# A nanobody against a *Nocardiopsis* acyl carrier protein, mutation by mutation

The target is the acyl carrier protein from *Nocardiopsis*, possibly one domain of it, and the binder is a nanobody. Residues are numbered sequentially along each chain shown.

Target sequence: MTDSVDGVSELRAWLIEEVARRTATDPRRVDPALPFSALGLTSRGAAELTGALEVHMGRPVPTLLAWQYPSIDTLARHLVTGAHPAAAAGPAPAAGAPAEEPFRR

Starting nanobody, the first baseline: QVQLVESGGGSVQAGGSLRLSCAASGSSFVILDMGWYRQAPGKQRELVAAILIDGSINYADFVKGRFTISRDNAKNTVYLQMNSLKPEDTAVYYCKAKVIPEDEGFEEYDYWGQGTQVTVSS

This is the structural model for those sequences.
């Protein structure tokens, strides 16, 4: 239910508009399959995108997801079809780590 | 390394007020966003309010009109003034910051405070 085609399509459309705004490009020219770096986003721009995305979705979006899922398509699919961050099982450790474990340093 | 230090939580009667504070400390970082999340028992952590790098202020729908977020840039501190508190506001409130580290010793972009309990009695 939470991973319906409507949900992914809606988030993809939002991300296209947001990336277009941040790169000063026509939304119709934003290829959602390309990596954010190829679309002209800097690392800071990608981090800022995750902050805007948190506000849009009303829930935490770890900054590292923009590196792990580095295109509009992959990020949108993950956020709609993936589980919520593991912080829902309890507060994150006192170190303030985000929910996703596989990407420790 | 960045640390977020929260204060101001506690217990209050319905209709009361509390003011939360969160100070970011450390060196060699730029703060992109700061804000507040909350988590009630059995629920997912949800956004309460945030101030983004572009200066925009954003509130969750459930908070509109009752809470005010503000920031003291000189102190790297964010505040949440919570008025007209209701029992359903009972939760652990977490300060959250997204940062860009300037020092190679920092590899984290998202920092959370320890959480502070807010309890609103009817």
């Amino acid at each position: 239910m939470t991973d319906s085609v409507d949900g992914v399509s809606e988030l993809r459309a939002w991300l296209i508009e947001e990336v277009a705004r941040r790169t000063a490009t026509d939304p119709r020219r934003v290829d959602p399959a390309l990596p954010f770096s190829a679309l002209g986003l800097t690392s800071r721009g990608a981090a800022e995108l995750t902050g805007a995305l948190e506000v849009h979705m009303g829930r935490p979006v770890p900054t590292l997801l923009a590196w792990q899922y580095p295109s509009i398509d992959t990020l949108a699919r993950h956020l709609v079809t993936g589980a919520h961050p593991a912080a829902a099982a309890g507060p994150a450790p006192a170190a303030g780590a985000p929910a996703e474990e596989p990407f420790r340093r | 390394q960045v640390q977020l230090v929260e204060s101001g939580g506690g217990s209050v009667q319905a209709g009361g007020s509390l003011r939360l504070s969160c100070a970011a400390s450390g060196s060699s970082f730029v703060i992109l966003d700061m804000g507040w999340y909350r988590q009630a028992p059995g629920k997912q952590r949800e956004l309460v309010a945030a101030i983004l790098i572009d200066g925009s202020i954003n509130y969750a729908d459930f908070v509109k009109g009752r809470f005010t977020i503000s920031r003291d840039n000189a102190k790297n501190t964010v505040y949440l003034q919570m008025n007209s508190l209701k029992p359903e506001d009972t939760a652990v409130y977490y300060c959250k910051a997204k940062v860009i580290p300037e020092d190679e010793g920092f590899e984290e972009y998202d920092y959370w405070g320890q959480g502070t309990q807010v309890t609103v009695s009817s």

Every structure and every change in binding described here was computed by a model that scores predicted interfaces; none of it was measured.

## L32I, N58S and K98E

Here's my read on L32I, N58S and K98E: probably a large loss in affinity. The model found no pose it could trust, so only the old contacts can be discussed. In the baseline, Lys98 in CDR3 formed a salt bridge with the target's Glu54 and hydrogen-bonded to its Thr50, Thr63 and the backbone of Val61. Leu32 in CDR1 packed against the target's Arg44, Ala47 and Glu48, and Asn58 in CDR2 against its Val55. K98E probably hurt by setting an acid beside the target's acidic Glu54, though the three mutations were not separated. The baseline was kept.

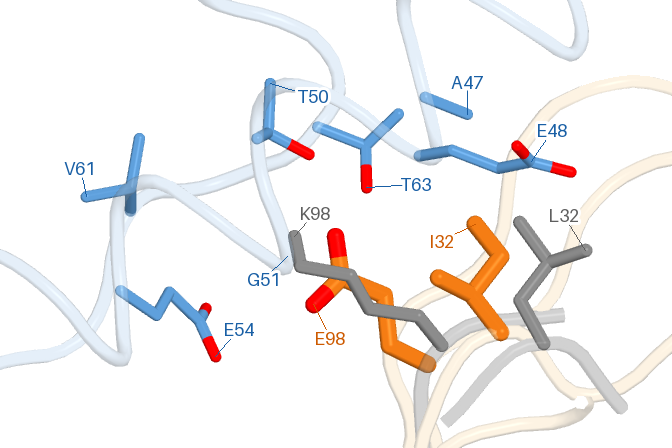
K98E and L32I laid onto the earlier design's pose, with the old side chains gray, the new ones orange and target residues blue, including Glu54, Thr50, Thr63 and Ala47. These views use one predicted model apiece and draw its polar contacts as dashes; the description keeps to bonds found in a majority of the models.

## Y109R, D110G and Y111I

Entry Y109R, D110G and Y111I — predicted effect: strongly unfavorable for binding. All three sit late in CDR3, and again no reliable pose emerged. Tyr109 had packed on the target's Thr63 and Leu64. Asp110 had used its side chain to hydrogen-bond to both the side chain and the backbone of the target's Thr63, while packing on Pro62 and sitting rather close to the like-charged Glu54. Tyr111 had no steady contact. Glycine has no side chain to replace those hydrogen bonds, which may account for part of the loss. The baseline did not change.

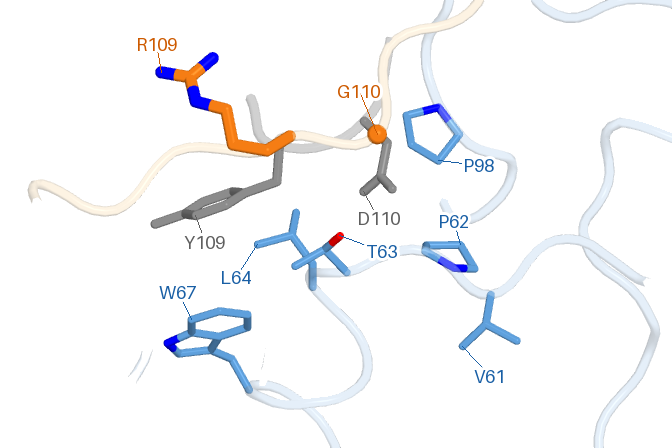
Y109R and D110G laid onto the earlier design's pose, near the target's Pro62, Thr63, Leu64 and Trp67.

## L32E, E108Y and D110Y

The predicted effect of L32E, E108Y and D110Y on binding was strongly negative. The model could not place this design with confidence. Leu32 and Asp110 gave up the contacts described above, while Glu108, in CDR3, had made no steady contact to lose. Tyrosine is much bulkier than aspartate, so it may not have fitted beside the target's Thr63 as Asp110 did. L32E changed a greasy side chain to an acid at the same time, so the blame can't be assigned. The design was dropped.

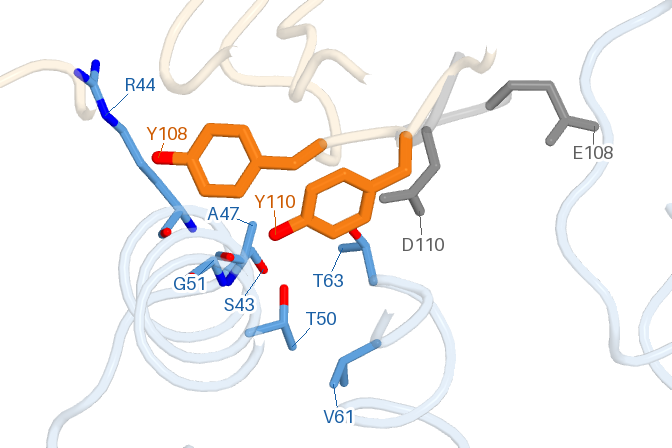
D110Y and E108Y laid onto the earlier design's pose, with the target's Thr63, Val61, Arg44 and Ala47 among the residues drawn.

## L52Y, I53V and E104D

Here's my read on L52Y, I53V and E104D: probably a large loss in affinity. No dependable pose came back. Leu52 and Ile53 are neighbors in CDR2; the first packed on the target's Val55, the second on its Glu48. Glu104, in CDR3, touched nothing steadily, and E104D kept its charge. Valine is smaller than isoleucine and may have reached Glu48 less well, but that is a modest reason for so large a predicted drop. The baseline stood.

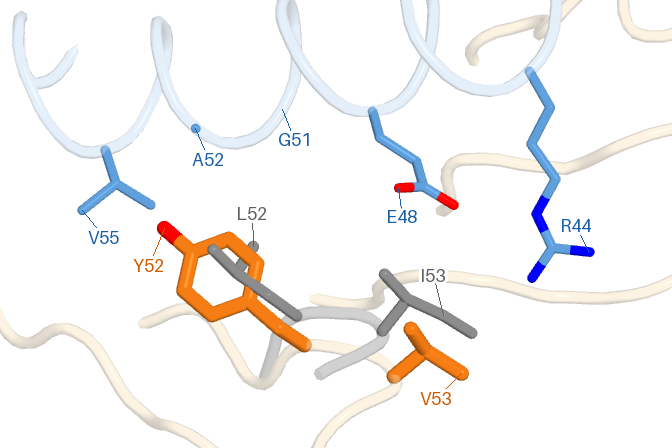
L52Y and I53V laid onto the earlier design's pose, near the target's Glu48 and Val55.

## L52W, E108D and D110E

Entry L52W, E108D and D110E — predicted effect: strongly unfavorable for binding. Once more the model had no firm pose to offer. D110E kept the acid but lengthened the side chain next to the target's Thr63, and E108D altered a residue without steady contacts. At position 52, tryptophan is far larger than leucine and may have been too big for the space beside the target's Val55. No single mutation was isolated, and the baseline carried on.

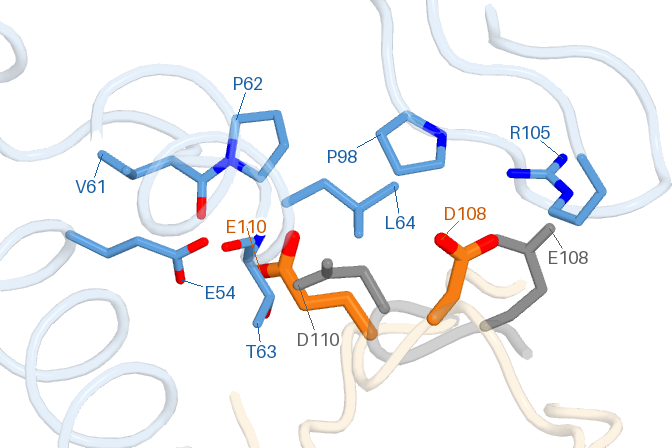
D110E and E108D laid onto the earlier design's pose, with the target's Glu54, Pro62, Thr63 and Leu64 among the residues drawn.

## I53L, N58H and K96A

The predicted effect of I53L, N58H and K96A on binding was strongly negative, with no trustworthy pose. Ile53 had packed on the target's Glu48 and Asn58 on its Val55, both from CDR2. Lys96, in CDR3, had formed a salt bridge with the target's Glu54, which alanine cannot do. The old contacts don't show which change mattered most, or why the combined loss was so large. None of the three was carried forward.

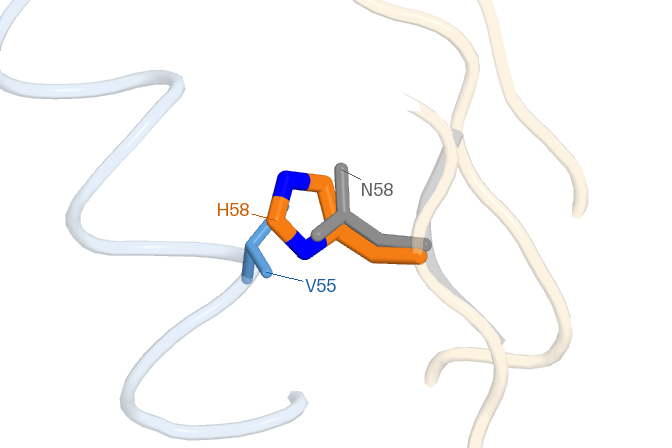
N58H laid onto the earlier design's pose, beside the target's Val55.

## L52F, I53W and Y109F

Here's my read on L52F, I53W and Y109F: probably a large loss in affinity. The pose was again too uncertain to read. Two CDR2 side chains became large aromatics, facing the target's Val55 and Glu48. Y109F, in CDR3, was gentler: it kept the ring that packed on the target's Thr63 and Leu64 and removed only the hydroxyl, for which no hydrogen bond had been seen. The contacts don't explain the size of this loss. The baseline remained in place.

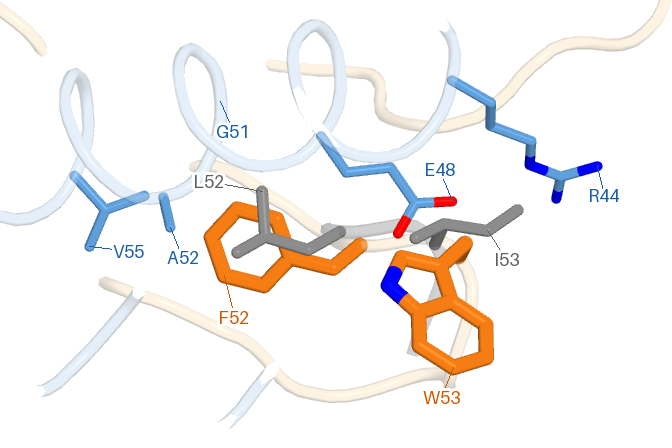
I53W and L52F laid onto the earlier design's pose, near the target's Glu48, Gly51, Ala52 and Val55.

## L52Y, I53V and P101F

Entry L52Y, I53V and P101F — predicted effect: strongly unfavorable for binding. This design repeated an earlier CDR2 pair with a different partner, and the model again failed to settle on a pose. Pro101, in CDR3, had no steady contact in this baseline, so P101F removed nothing visible. The shared pair, L52Y with I53V, is a reasonable suspect because it was present in both losses, but it was never tested alone. The baseline was unchanged.

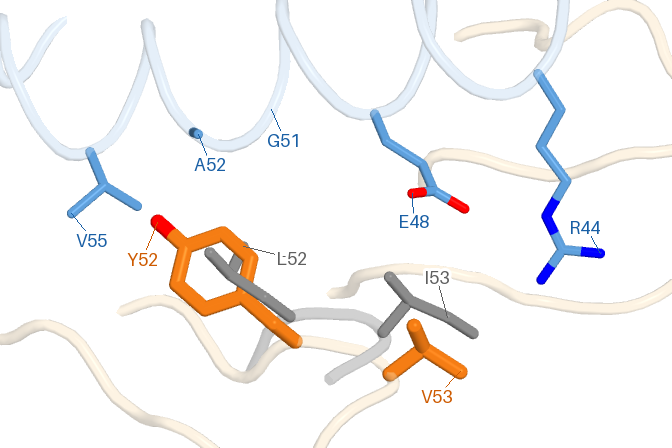
L52Y and I53V laid onto the earlier design's pose, with the target's Arg44, Glu48 and Val55 among the residues drawn.

## I53T, D110G and Y111R

The predicted effect of I53T, D110G and Y111R on binding was strongly negative, and no pose could be relied on. Threonine replaced the greasy Ile53 that packed on the target's Glu48, and Tyr111 again had no steady contact to give up. D110G once more took away the side chain that hydrogen-bonded to the target's Thr63. That may be the common thread with the earlier D110G design, although both carried other mutations. The design was set aside.

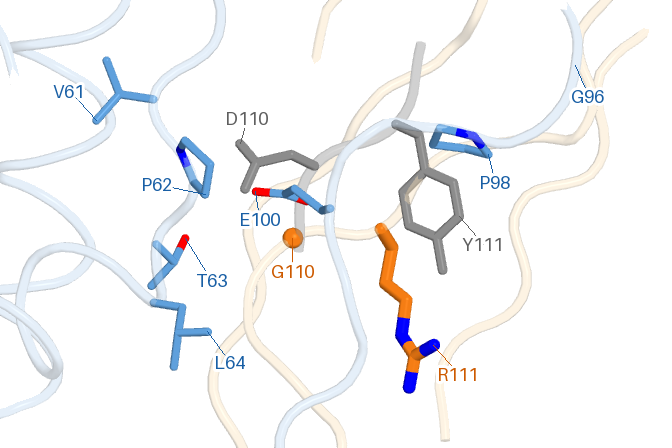
D110G and Y111R, near the target's Pro62, Thr63, Leu64 and Pro98.

## E104D, F106V and E107M

Here's my read on E104D, F106V and E107M: probably a clear gain in affinity. All three positions lie in the middle of CDR3, and none had a steady target contact beforehand. Afterwards Asp104 and Val106 still had none, and Met107 only grazed the target's Ala97. The predicted pose did shift, so the benefit may have come from how the loop and the nanobody settled as a whole, but the direct contacts don't explain it. All three mutations were carried into a new baseline.

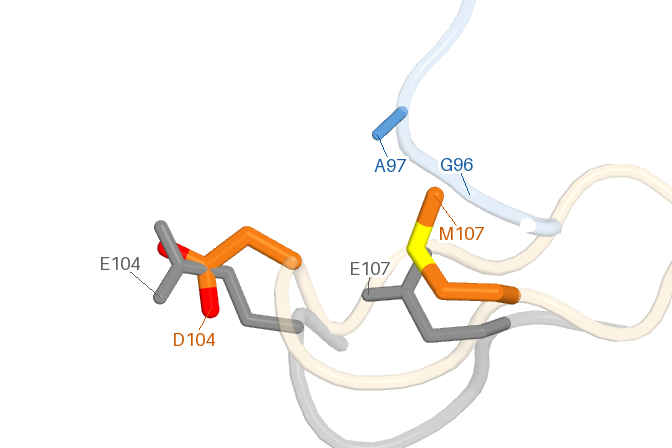
E107M and E104D, with the old binder laid onto the new pose, near the target's Gly96 and Ala97.

## I53F, I100Y and E108Q

Entry I53F, I100Y and E108Q — predicted effect: clearly favorable for binding. Phe53 went on packing against the target's Glu48, as Ile53 had. In CDR3, Ile100 had packed only on the target's Arg44; Tyr100 packed on Ser43, Arg44 and Arg105 and hydrogen-bonded to Ser43 and Arg105. Gln108 brushed Pro93 and Ala95, and the unmutated Met107 now packed on the target's Trp67. Tyrosine combines an aromatic ring with a polar hydroxyl, which probably suits this mixed, arginine-rich patch. Still, the mutations arrived together and share the credit. All three joined the baseline.

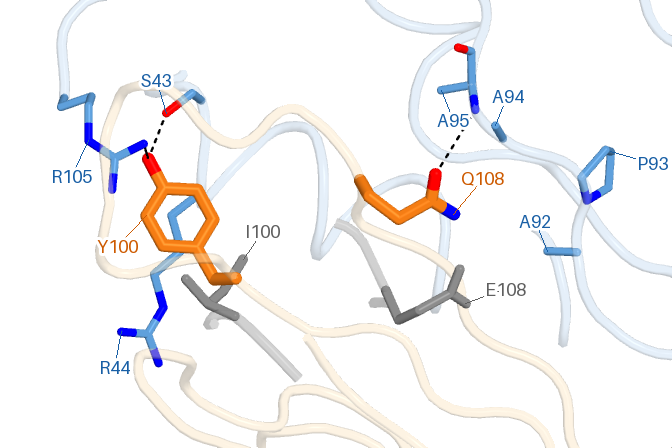
I100Y and E108Q, near the target's Ser43, Arg44, Pro93, Ala95 and Arg105.

## P101V, D104Y and Y109R

The predicted effect of P101V, D104Y and Y109R on binding was strongly negative, and confidence in the pose was lost. In the current baseline, Asp104 formed a salt bridge with the target's Arg105, and the backbone of Pro101 hydrogen-bonded to that same arginine. Tyr109 packed on the target's Thr63, Leu64 and Trp67. Y109R put a charged, non-aromatic side chain against that largely greasy surface, a likely contributor, though D104Y also removed a charge pairing. The baseline held.

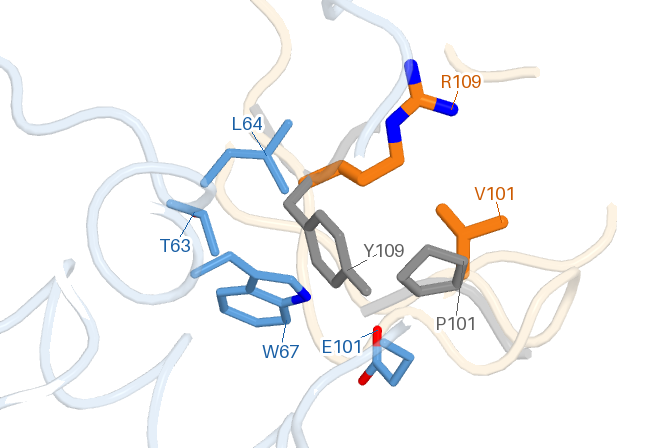
Y109R and P101V laid onto the earlier design's pose, near the target's Thr63, Leu64, Trp67 and Glu101.

## V30I, N58V and D104G

Here's my read on V30I, N58V and D104G: probably a large loss in affinity. This time the contacts could be followed. Position 30, in CDR1, grazed the target's Arg44 before and after, and Val58 packed on Val55 just as Asn58 had. Gly104, however, lost both the packing and the salt bridge with the target's Arg105, and Met107 came away from Trp67. Glycine has no charge to offer Arg105, which makes D104G the likeliest source of trouble, though it was not tested by itself. The baseline was retained.

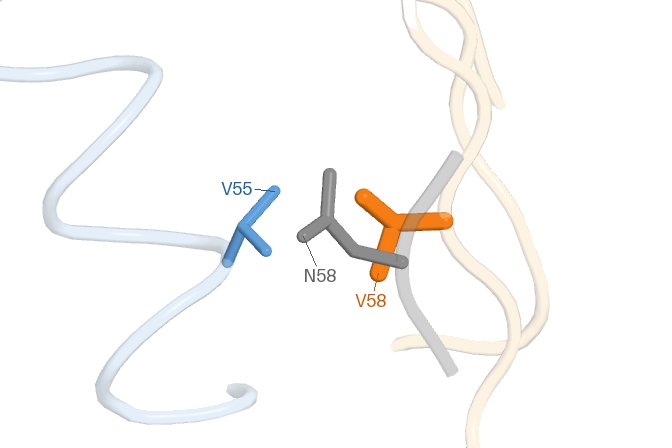
N58V, beside the target's Val55.

## L52I, K98I and Y100D

Entry L52I, K98I and Y100D — predicted effect: strongly unfavorable for binding. There was no credible pose to examine. L52I was a subtle change of shape next to the target's Val55, while Y100D gave up the aromatic ring that packed on Ser43, Arg44 and Arg105. K98I removed the positive charge that paired with the target's Glu54, along with the hydrogen bonds to Thr50, Thr63 and the Val61 backbone. Isoleucine can supply neither, a plausible reason for much of the loss. Nothing was carried forward.

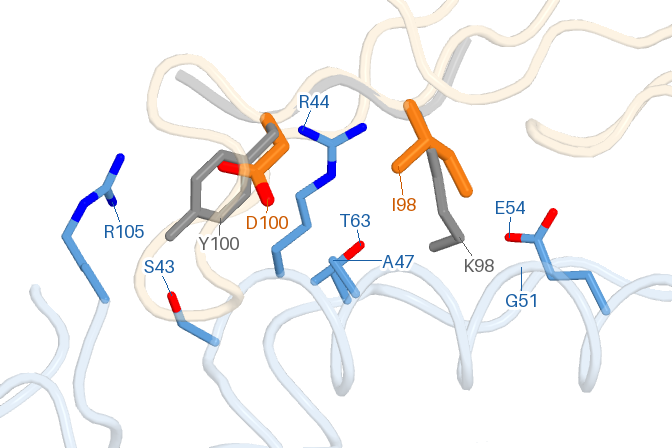
K98I and Y100D laid onto the earlier design's pose, with the target's Glu54, Thr63, Ser43 and Arg105 among the residues drawn.

## D33T, L52F and K96G

The predicted effect of D33T, L52F and K96G on binding was neutral. Thr33, in CDR1, grazed the target's Gly51 as Asp33 had. Phe52 spread its packing from Val55 to Gly51 and Ala52 as well. Against that, Gly96 lost the salt bridge with the target's Glu54, Phe53 no longer packed on Glu48, and Met107 no longer packed on Trp67. In the framework, Tyr37 exchanged packing on Arg59 for packing on Glu54, and Arg45 gained packing on Pro60. Gains and losses probably canceled. With no real improvement, the baseline stayed.

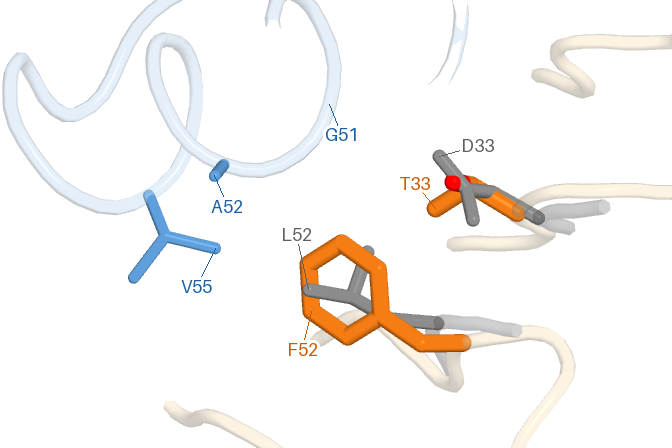
L52F and D33T, near the target's Gly51, Ala52 and Val55.

## V30L, Y109P and D110P

Here's my read on V30L, Y109P and D110P: probably a large loss in affinity. Leu30 did gain packing on the target's Arg44. But Pro109 had no steady contact where Tyr109 had packed on Thr63, Leu64 and Trp67, and Pro110 merely brushed Thr63, without the hydrogen bonds of Asp110. Elsewhere Tyr37 lost its packing on Arg59, Leu47 its backbone hydrogen bond with Gly58, and Tyr100 its hydrogen bond to Ser43. Proline has neither an aromatic ring nor a polar side chain, so it probably could not stand in at either position. The baseline went on unaltered.

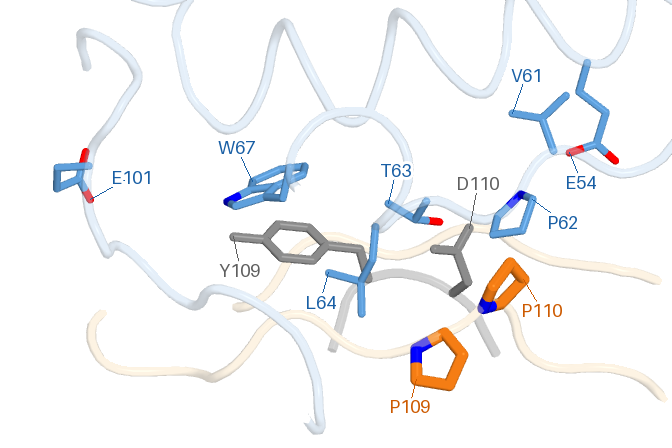
D110P and Y109P, near the target's Pro62, Thr63, Leu64 and Trp67.

## L52I, F53W and D110E

Entry L52I, F53W and D110E — predicted effect: unfavorable for binding, plainly but not drastically. Glu110 kept the packing on the target's Pro62 and Thr63 and both hydrogen bonds to Thr63. Trp53 held Glu48 and added Arg22, and both Tyr37 and Lys96 gained packing on Glu54. On the other side, Ile52 only grazed Val55, and Lys98 lost its packing on Thr50 and its salt bridge with Glu54. That lost charge pairing may be what tipped the balance. The baseline was not replaced.

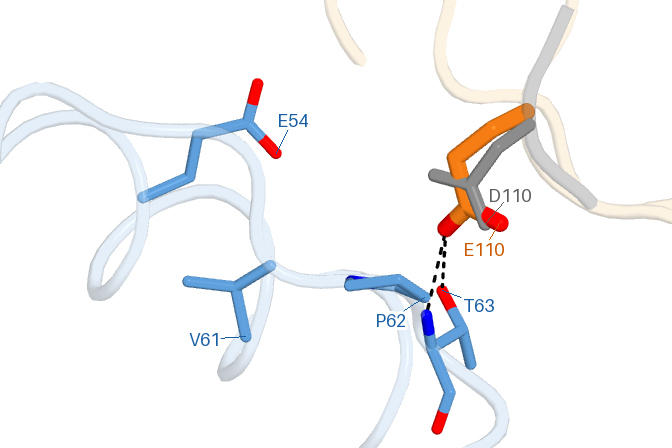
D110E, near the target's Glu54, Val61, Pro62 and Thr63.

## The final design

The best design overall was the last baseline, which carries I53F, I100Y, E104D, F106V, E107M and E108Q. It was predicted to bind clearly better than the start, with a confident pose.

Final nanobody sequence: QVQLVESGGGSVQAGGSLRLSCAASGSSFVILDMGWYRQAPGKQRELVAAILFDGSINYADFVKGRFTISRDNAKNTVYLQMNSLKPEDTAVYYCKAKVYPEDDGVMQYDYWGQGTQVTVSS

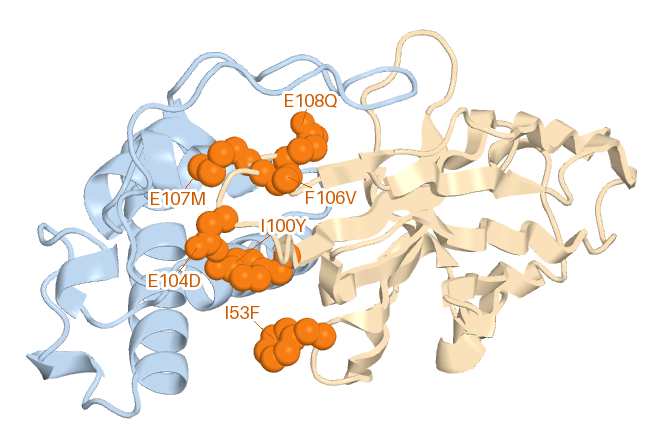
The whole final complex, target pale blue and nanobody pale orange, with the side chains that differ from the start as orange spheres.

## What this target wants from a binder

The predictions favor a CDR3 that meets charge with charge. Lys98 should stay a lysine: it reaches the target's acidic Glu54 as well as Thr50 and Thr63, and both the acid and the greasy replacement appeared in heavily losing designs. Position 104 favors an acid facing Arg105; tyrosine and glycine there both came with large losses. Lys96 also pairs with Glu54 but looks less critical, since a design without it came out level.

Position 109 favors tyrosine against Thr63, Leu64 and Trp67. Arginine, proline and even phenylalanine all appeared in large losses, though never alone. Position 110 favors aspartate for its hydrogen bonds to Thr63. Glutamate could keep them but still came with losses, and glycine, tyrosine and proline fared badly. Tyrosine at 100 suits the patch around Ser43, Arg44 and Arg105, and methionine at 107 can pack on Trp67.

In CDR2, position 53 favors phenylalanine over the other side chains tried, while position 52 wants something greasy against Val55: leucine is the safe choice, and phenylalanine was tolerated once. Leu32 and Asn58 are best left alone, on weaker evidence. Tyr37, Leu47 and Trp112 in the framework were never varied, so their contacts are the only argument for keeping them.

Above all, avoid an acid near Glu54 at position 98, the loss of the acid facing Arg105, and a charge or a proline where Tyr109 packs. Because mutations always came in threes, these are preferences to test one at a time.